# Packing Against a Glycine Pair: A Binder for a Caulobacter ATPase

The most distinctive residue of this site is a tryptophan on a target helix, directly after two neighboring glycines. The glycines have no side chains, so the helix surface is unusually open there, while the tryptophan offers a broad aromatic face. Around them lie a proline-threonine loop, an aspartate beside an arginine, and several aromatic residues. The target is an ATPase from *Caulobacter mirabilis*, and the sequence shown may be only one of its domains. The binder is a 94-residue miniprotein made mostly of helices.

No binding experiment informs these pages: every structure and every effect described is a computed prediction.

Target sequence: MTAKPTVPLIVVHRFTASAERVFDAWFDPERARKFLFATPTGRIVRCEIDARVGGAFVITDQRDGQDIEHVGRFLEIDRPRRLSFTFSVPAYDADADPEATPVIIDIRPLDDGGCELTLTHHVWAEYLDQSRGGWALILEGLEAKAL

Starting binder sequence: SKLSEAEKGMLLMLINRVLKEQGKEPIPADSSVEEIKKKAEEVAKSDPIVAAYWEILKKKKGSAEEKAKELKKILEEKGIEKFKDIEKFFYYFV

The two are predicted to dock like this:
């Protein structure tokens, strides 16, 4: 059995907040729950983050009468410039190899005190459009709600 | 006039769903905003989901999240049977 094909997606988002403030939002459960993995009509009912390399996270969005878990573990934590983690949604992809779809976040401080975040995700090719839209919504939510 | 990255991504996803059903090639993600808008208008003539979202994008101020919430409400009010399939398009694998 061969692995599903993956393709890289890249989403870039400019923030007026500092790199440190943007970086820290990913690890603080009270900030992360404001932007991570809730759908527009869903609600986060669980947000547990073990903020260390090898630490796991579980973030659960309740949507359309279902609890959808988003799970992973941190691979890299290099404040404020880089974090990466494995990522899967078990309800949607029971056959996934989570090592095949890591999320990589690079944050570059800018001269004006803001930062530029670049998110790279090797996604299953069949989900490219959904994943692009979803990550773009998440990063807009980070800017609007979690800073 | 300008589409946010989230609005562009969602619009492409909705359009490419229709193109796939028609056996056509998808619009590339790096297409110009003008090409995407032109295709949205073409597809909206025959697809009510793209039509509803395109109208929201043309008329509404607000965030991409607020526009996505409005689209879901409209689809629910219209009783669109593909609501669970629409879930995959709105609630993305991230």
């Amino acid at each position: 059995m061969t692995a599903k094909p993956t393709v890289p997606l890249i989403v870039v988002h400019r923030f007026t907040a500092s790199a440190e403030r943007v970086f820290d939002a990913w690890f603080d459960p009270e900030r992360a729950r404001k932007f991570l993995f809730a759908t527009p009509t869903g609600r986060i009912v669980r947000c547990e983050i073990d903020a260390r390399v090898g630490g796991a996270f579980v973030i659960t969005d309740q949507r359309d009468g279902q609890d959808i878990e988003h799970v992973g573990r941190f691979l890299e934590i290099d404040r404020p410039r880089r974090l990466s983690f494995t990522f899967s949604v078990p309800a949607y992809d029971a056959d996934a190899d989570p090592e095949a779809t890591p999320v990589i976040i690079d944050i570059r401080p800018l001269d004006d005190g803001g930062c530029e975040l670049t998110l790279t995700h090797h996604v299953w090719a069949e989900y490219l459009d959904q994943s692009r839209g979803g990550w773009a919504l998440i990063l807009e939510g980070l800017e609007a709600k979690a800073l | 006039s300008k589409l946010s990255e989230a609005e562009k991504g969602m619009l492409l996803m909705l359009i490419n769903r229709v193109l796939k059903e028609q056996g056509k090639e998808p619009i590339p993600a790096d297409s110009s905003v003008e090409e995407i808008k032109k295709k949205a208008e073409e597809v909206a003539k025959s697809d009510p989901i793209v039509a509803a979202y395109w109208e929201i994008l043309k008329k509404k101020k607000g965030s991409a999240e607020e526009k996505a919430k409005e689209l879901k409400k409209i689809l629910e009010e219209k009783g669109i049977e593909k609501f669970k399939d629409i879930e995959k398009f709105f609630y993305y694998f991230v």

The glycines are target Gly133 and Gly134, and the tryptophan is target Trp135. The starting design is the first current lead. Each trial applies its edits to the current lead of that moment.

## Helix 4 over Pro40 and Thr41

The first trial pairs Lys69→Ile with Ile74→Val, both on binder helix 4. Lys69 lies against target Pro40 and Thr41, whereas Ile74 has no steady contact with the target. Together the edits are predicted to boost binding, and both are carried forward. Ile69 covers the same two target residues, and Val74 still makes no steady contact. A likely reason is that a greasy side chain suits a proline surface better than a charged one, though the trial does not separate the two edits.

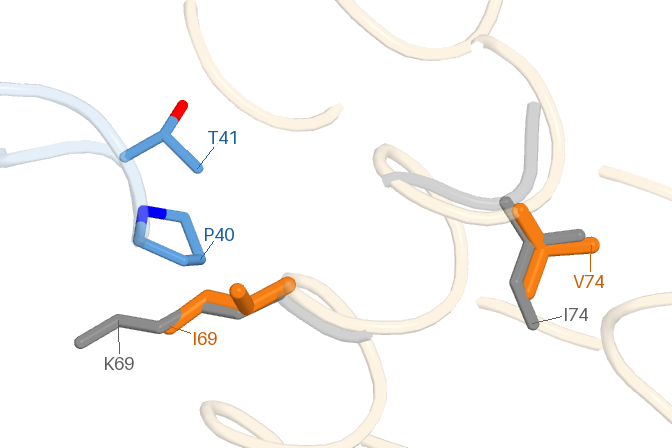
Binder edits Lys69→Ile and Ile74→Val near target Pro40 and Thr41, with the old side chains gray, the new ones orange and the target's residues blue. Only one of the repeated predictions is pictured each time, with dashes for its possible hydrogen bonds; the text goes by what most predictions agree on, which may be fewer bonds.

The next trial combines Ile69→Gln with Phe93→Asp. Ile69 rests on target Pro40 and Thr41; Phe93, in the binder's C-terminal tail, rests on target Gly134. Predicted affinity is lower, and the current lead stays. The modelled complex is too uncertain for new contacts to be read. Both edits replace a hydrophobic side chain with a polar or charged one, which probably weakens the packing, but their shares cannot be told apart.

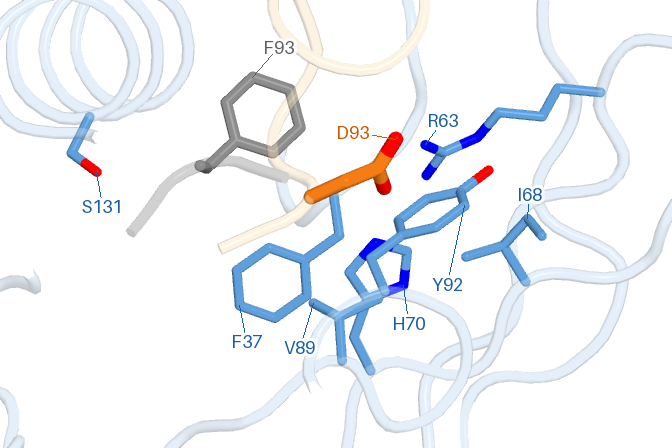
Binder edit Phe93→Asp, laid onto the earlier design's pose, with target Phe37, Arg63, Ile68, His70, Val89, Tyr92 and Ser131.

## Helix 1 and the C-terminal tail

Here Met13→Ala, on binder helix 1, comes together with Phe93→Pro in the tail. Met13 packs against target Gln130, and Phe93 against target Gly134. Predicted affinity increases, so the pair joins the current lead. Ala13 now meets target Asp129 and Gln130, while Pro93 reaches target Phe87 and Trp135. Elsewhere, binder Lys88 gives up a backbone hydrogen bond to target Gln130 but packs on target Tyr92. Smaller side chains may let the two surfaces settle closer, although neither edit can claim the gain alone.

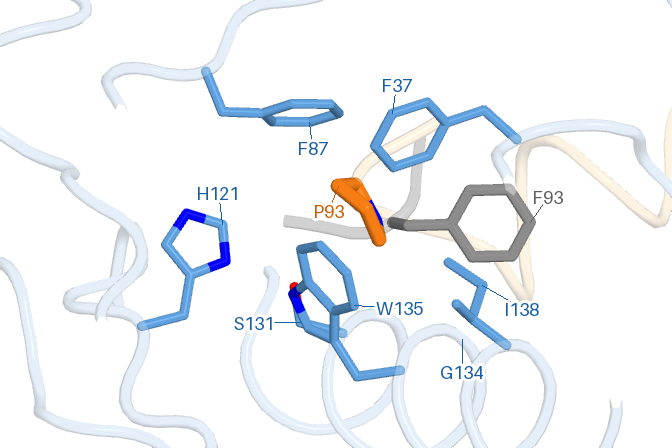
Binder edit Phe93→Pro beside target Phe37, Phe87, His121, Ser131, Gly134, Trp135 and Ile138.

The following trial makes one edit, Met10→Phe, one helical turn before position 13. Met10 only grazes target Gly133. The edit is predicted to boost binding and becomes part of the current lead. Phe10 packs on target Gly133, Gly134 and Leu137, and binder Val94 gains contact with target Phe87. The plausible explanation is that a large aromatic side chain fills space the bare glycines leave open.

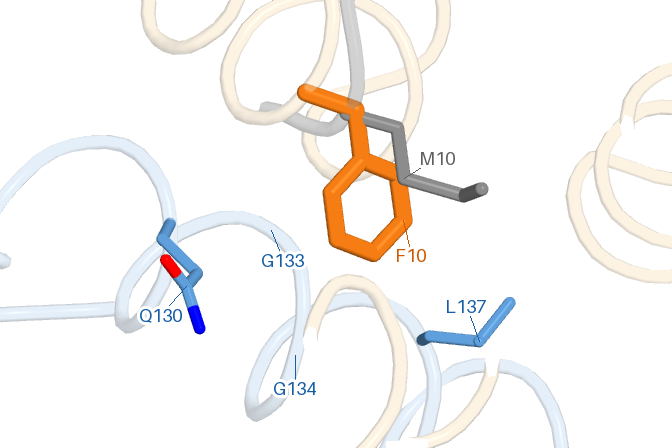
Binder edit Met10→Phe against target Gln130, Gly133, Gly134 and Leu137.

Next come Ala13→Lys and Val94→Asp. Ala13 sits against target Asp129 and Gln130; Val94, the binder's last residue, packs on target Phe87 and makes a backbone hydrogen bond to target Ser131. Predicted affinity falls sharply, and the current lead is kept. No dependable contacts can be read from the new model. Lys13 could in principle attract target Asp129, so the likelier problems are its bulk and the charge placed at the greasy position 94. The trial cannot say which matters more.

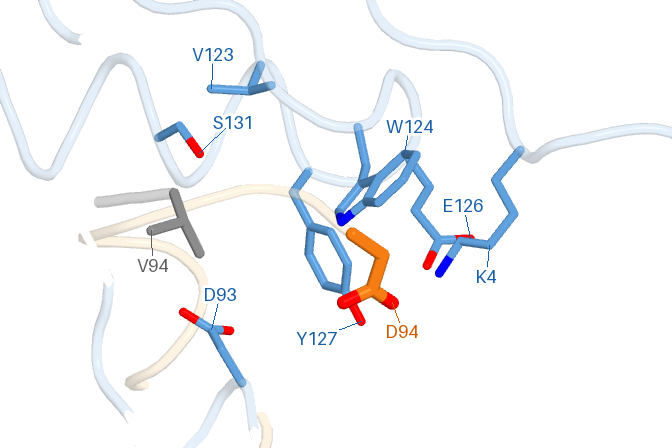
Binder edit Val94→Asp, laid onto the earlier design's pose, near target Lys4, Asp93, Val123, Trp124, Glu126, Tyr127 and Ser131.

## The charged corner around Asp64

This trial joins Glu65→Ser on helix 4 with Glu87→Asp on helix 5. Glu65 packs on target Pro40 and forms a salt bridge with target Lys145. Glu87 touches target Thr39 and Arg63, hydrogen-bonds to target Thr41, and sits uneasily close to the like charge of target Asp64. Predicted affinity is essentially unchanged, and the edits are not adopted. Ser65 makes only slight contact with target Pro40 and Leu137; Asp87 keeps its packing and the nearby like charge but loses the hydrogen bond. Neither lost interaction appears to be worth much, unless the two effects offset each other.

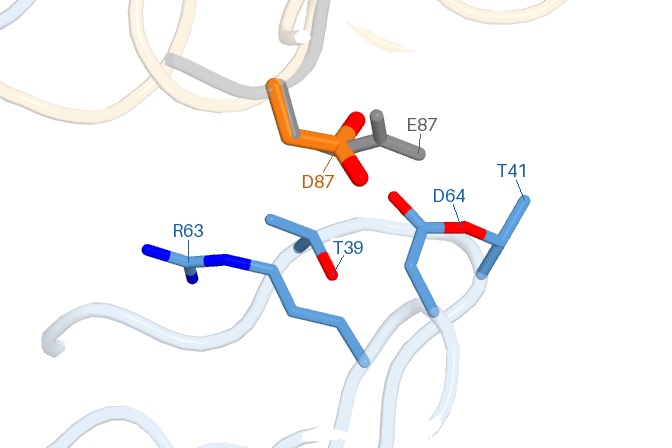
Binder edit Glu87→Asp near target Thr39, Thr41, Arg63 and Asp64.

Position 87 is then tested alone, with Glu87→Arg reversing the charge beside target Asp64. The starting contacts are those just described for Glu87. Again predicted affinity barely moves, and Glu87 remains. Arg87 forms a salt bridge with target Asp64, but the hydrogen bond to target Thr41 disappears, as does one between binder Tyr92 and target Asp93. The new attraction probably does no more than pay for what is lost.

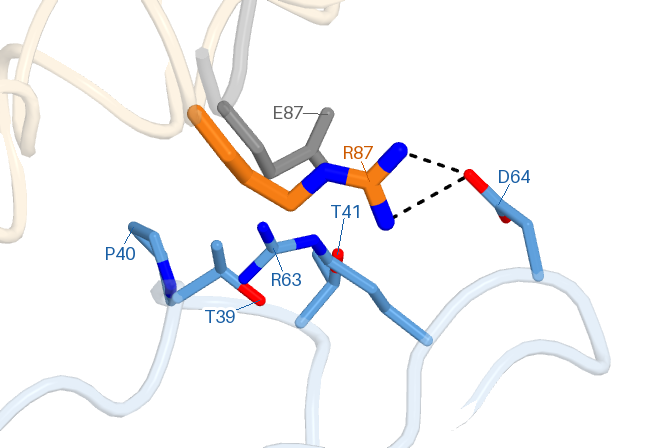
Binder edit Glu87→Arg near target Thr39, Pro40, Thr41, Arg63 and Asp64.

## The two ends of the binder chain

Ala6→Phe, near the start of helix 1, is now combined with Val94→Tyr at the chain's far end. Ala6 nestles against target Ala136 and Leu137. Val94 packs on target Phe87, with its backbone hydrogen-bonded to target Ser131. The pair is predicted to diminish binding severely, and the current lead stands. The new pose is not reliable enough to list contacts. Both edits add a bulky ring, so crowding is a reasonable suspicion at either end.

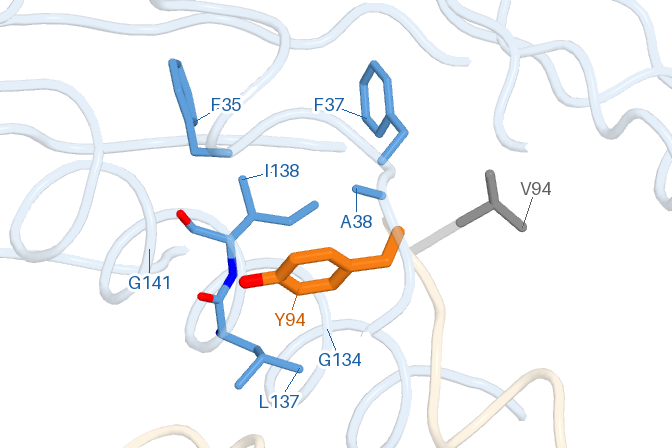
Binder edit Val94→Tyr, laid onto the earlier design's pose, near target Phe35, Phe37, Ala38, Gly134, Leu137, Ile138 and Gly141.

Lys88→Gly, on helix 5, removes a whole side chain that packs on target Tyr92. Predicted affinity is about the same, and Lys88 is retained. Gly88 lightly touches target Arg63, Tyr92 and Gln130. Binder Asp85 gains a salt bridge with target Arg63, though it also nears the like charge of target Asp64, and binder Val94 loses target Phe87. The Lys88 side chain seems to contribute little, or its loss is made good by these shifts.

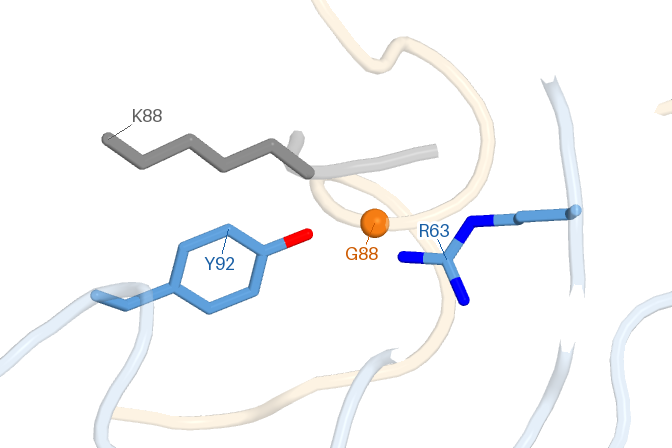
Binder edit Lys88→Gly near target Arg63 and Tyr92.

Position 93 returns with Pro93→Thr. Pro93 packs on target Phe87 and Trp135, and its backbone hydrogen-bonds to target His121 and Trp135. Predicted affinity is higher, and Thr93 enters the current lead. It packs on and hydrogen-bonds to target Ser131, while the backbone of binder Val94 gains a hydrogen bond to target His70. Val94's packing on target Phe87 is lost, as is binder Tyr92's hydrogen bond to target Asp93. Threonine's small, partly polar side chain probably suits the serine better than proline does.

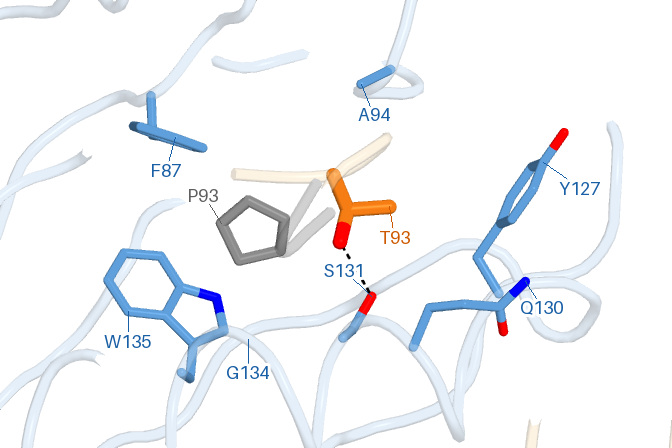
Binder edit Pro93→Thr amid target Phe87, Ala94, Tyr127, Gln130, Ser131, Gly134 and Trp135.

The next trial puts proline back, Thr93→Pro, alongside Phe90→Tyr on helix 5. Thr93 holds target Ser131 as just described, and Phe90 only brushes target Gln130. Predicted affinity decreases, leaving the current lead in place. Tyr90 lightly meets target Gly134, and Pro93 has only faint contacts, among them target Phe87 and Ser131. Losing the threonine's hydrogen bond is a likely cause, but Phe90→Tyr may share in it.

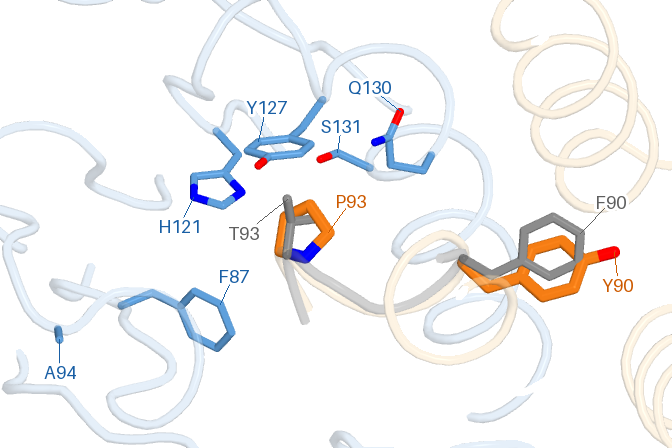
Binder edits Thr93→Pro and Phe90→Tyr near target Phe87, Ala94, His121, Tyr127, Gln130 and Ser131.

## Along the target helix from Asp129 to Ile138

Ala29→Ser lies in a binder loop, where Ala29 makes faint contact with target Arg132. Predicted affinity holds steady, and the edit is set aside. Ser29 lightly touches target Leu128, Asp129 and Arg132. A small change at the margin of the interface would be expected to matter little.

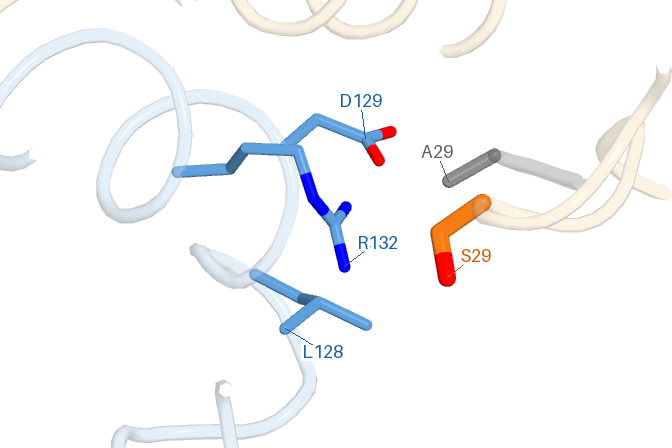
Binder edit Ala29→Ser near target Leu128, Asp129 and Arg132.

Tyr92→Phe, in the binder's tail, removes a single hydroxyl group. Binder Tyr92 hydrogen-bonds through its side chain to the backbone of target Tyr92, and packs on that residue and target Tyr127. The edit is predicted to diminish binding, so binder Tyr92 stays. Phe92 merely skims target Tyr92, Gln130 and Ser131. The neighboring binder residues Thr93 and Val94 also lose their hydrogen bonds, to target Ser131 and His70. Without its hydroxyl, the ring probably has less to hold it in place.

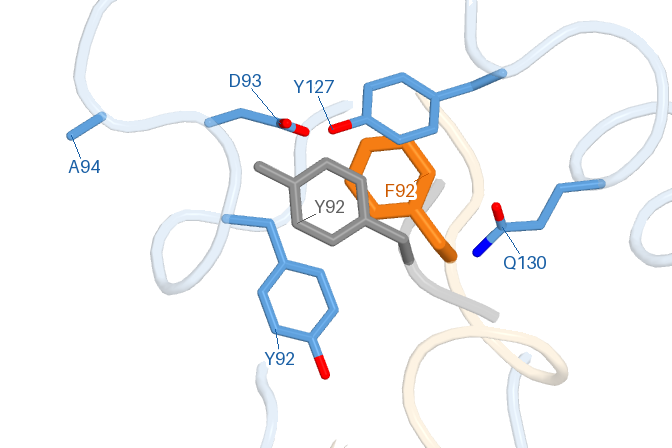
Binder edit Tyr92→Phe near target Tyr92, Asp93, Ala94, Tyr127 and Gln130.

Ala6→Leu tests position 6 by itself. Ala6 packs on target Ala136 and Leu137. Predicted affinity drops by a large margin, and alanine is kept. The model gives no trustworthy new contacts. Since leucine is also hydrophobic, its greater size is the likely difficulty.

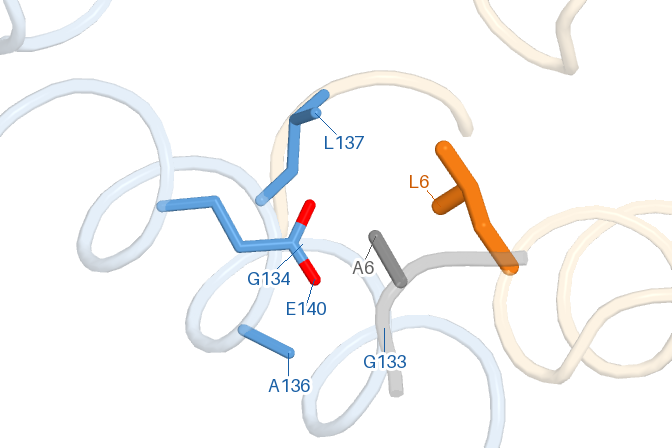
Binder edit Ala6→Leu near target Gly133, Gly134, Ala136, Leu137 and Glu140.

With Tyr91→Met, on helix 5, a flexible side chain replaces an aromatic one that covers target Thr39, Pro40 and Leu137. Predicted affinity is lower, and Tyr91 remains. Met91 finds target Phe37, Ala38, Thr39 and Ile138, but binder Val94 loses its backbone hydrogen bond to target His70. The new contacts are numerous, so the loss is not obvious from them; the missing aromatic packing on target Pro40 may contribute.

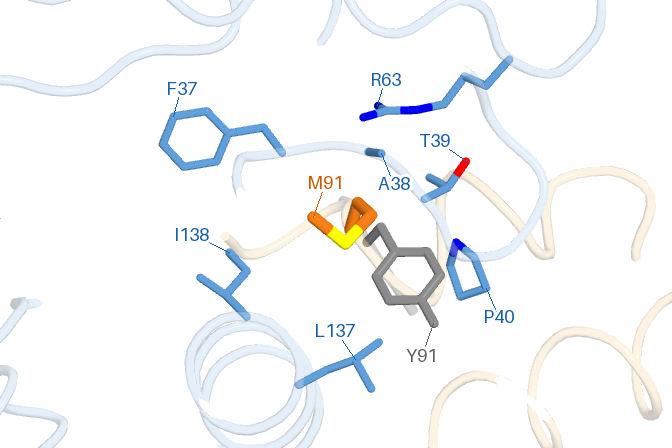
Binder edit Tyr91→Met near target Phe37, Ala38, Thr39, Pro40, Arg63, Leu137 and Ile138.

## Back along helix 4

Lys72→Arg preserves a positive charge. Lys72 hydrogen-bonds to target Thr41 and forms a salt bridge with target Asp64. Predicted affinity decreases, and lysine is retained. Arg72 keeps the hydrogen bond but not the salt bridge, and binder Thr93 loses its hydrogen bond to target Ser131. Arginine's larger head group seems a poorer fit here, despite its equal charge.

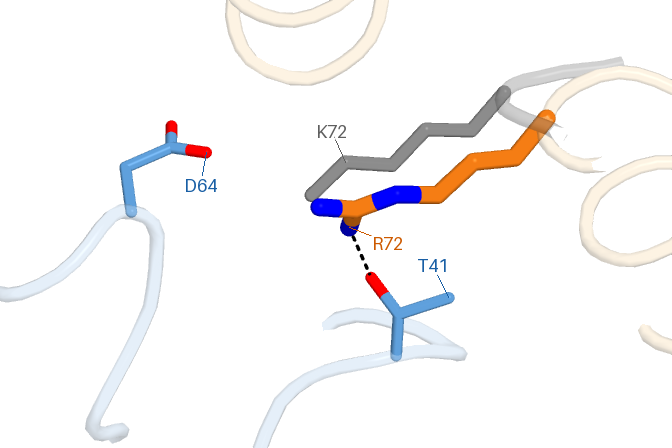
Binder edit Lys72→Arg near target Thr41 and Asp64.

Ile69→Phe exchanges one hydrophobic side chain for a larger one over target Pro40 and Thr41. The edit is predicted to diminish binding greatly, and Ile69 stays. Phe69 still packs on both target residues, and binder Tyr92 even gains a hydrogen bond to target Asp93, while binder Ala68 loses target Pro40. These contacts do not account for so large a drop; crowding by the ring is only a possibility.

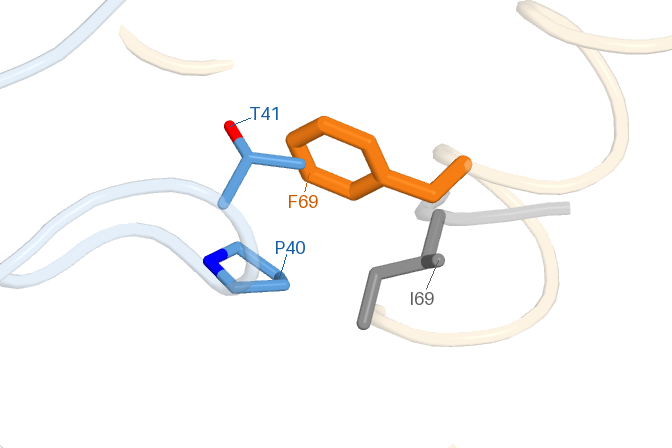
Binder edit Ile69→Phe near target Pro40 and Thr41.

The overall best is therefore the lead set by Pro93→Thr. It differs from the starting design by Met10→Phe, Met13→Ala, Lys69→Ile, Ile74→Val and Phe93→Thr, and its predicted affinity is far higher.

Final binder sequence: SKLSEAEKGFLLALINRVLKEQGKEPIPADSSVEEIKKKAEEVAKSDPIVAAYWEILKKKKGSAEEKAIELKKVLEEKGIEKFKDIEKFFYYTV

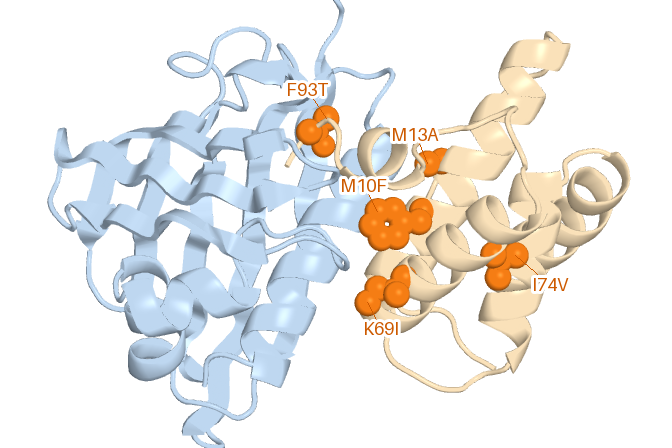
The whole final complex, with the target pale blue, the binder pale orange, and the side chains that differ from the start shown as orange spheres.

## What this target wants from a binder

The predictions favor a large aromatic side chain at binder position 10, over target Gly133, Gly134 and Leu137. Close by, they favor very small ones. Alanine at position 6 is clearly preferred to leucine, and phenylalanine also fares badly there in a paired trial. Alanine at position 13 looks suitable, though both trials at that position included a second edit.

Against target Pro40 and Thr41, position 69 appears to want a mid-sized aliphatic side chain. Phenylalanine is strongly disfavored; the cases against lysine and glutamine are less certain because other edits came with them. Position 72 favors lysine, which reaches both target Thr41 and Asp64, over arginine.

At the binder's end, the predictions favor tyrosine at positions 91 and 92 and threonine at 93, beside target Ser131. Valine at 94 is best left alone, since aspartate and tyrosine both accompany large losses, but neither was tested by itself.

Positions 29, 87 and 88 tolerate the edits tried, and position 65 probably does too. New charge pairs there are not a dependable source of gain: a salt bridge to target Asp64 from position 87 brings no predicted benefit. The main things to avoid are added bulk where helix 1 lies close to the target, an aromatic ring at position 69, and the loss of the hydroxyl at position 92.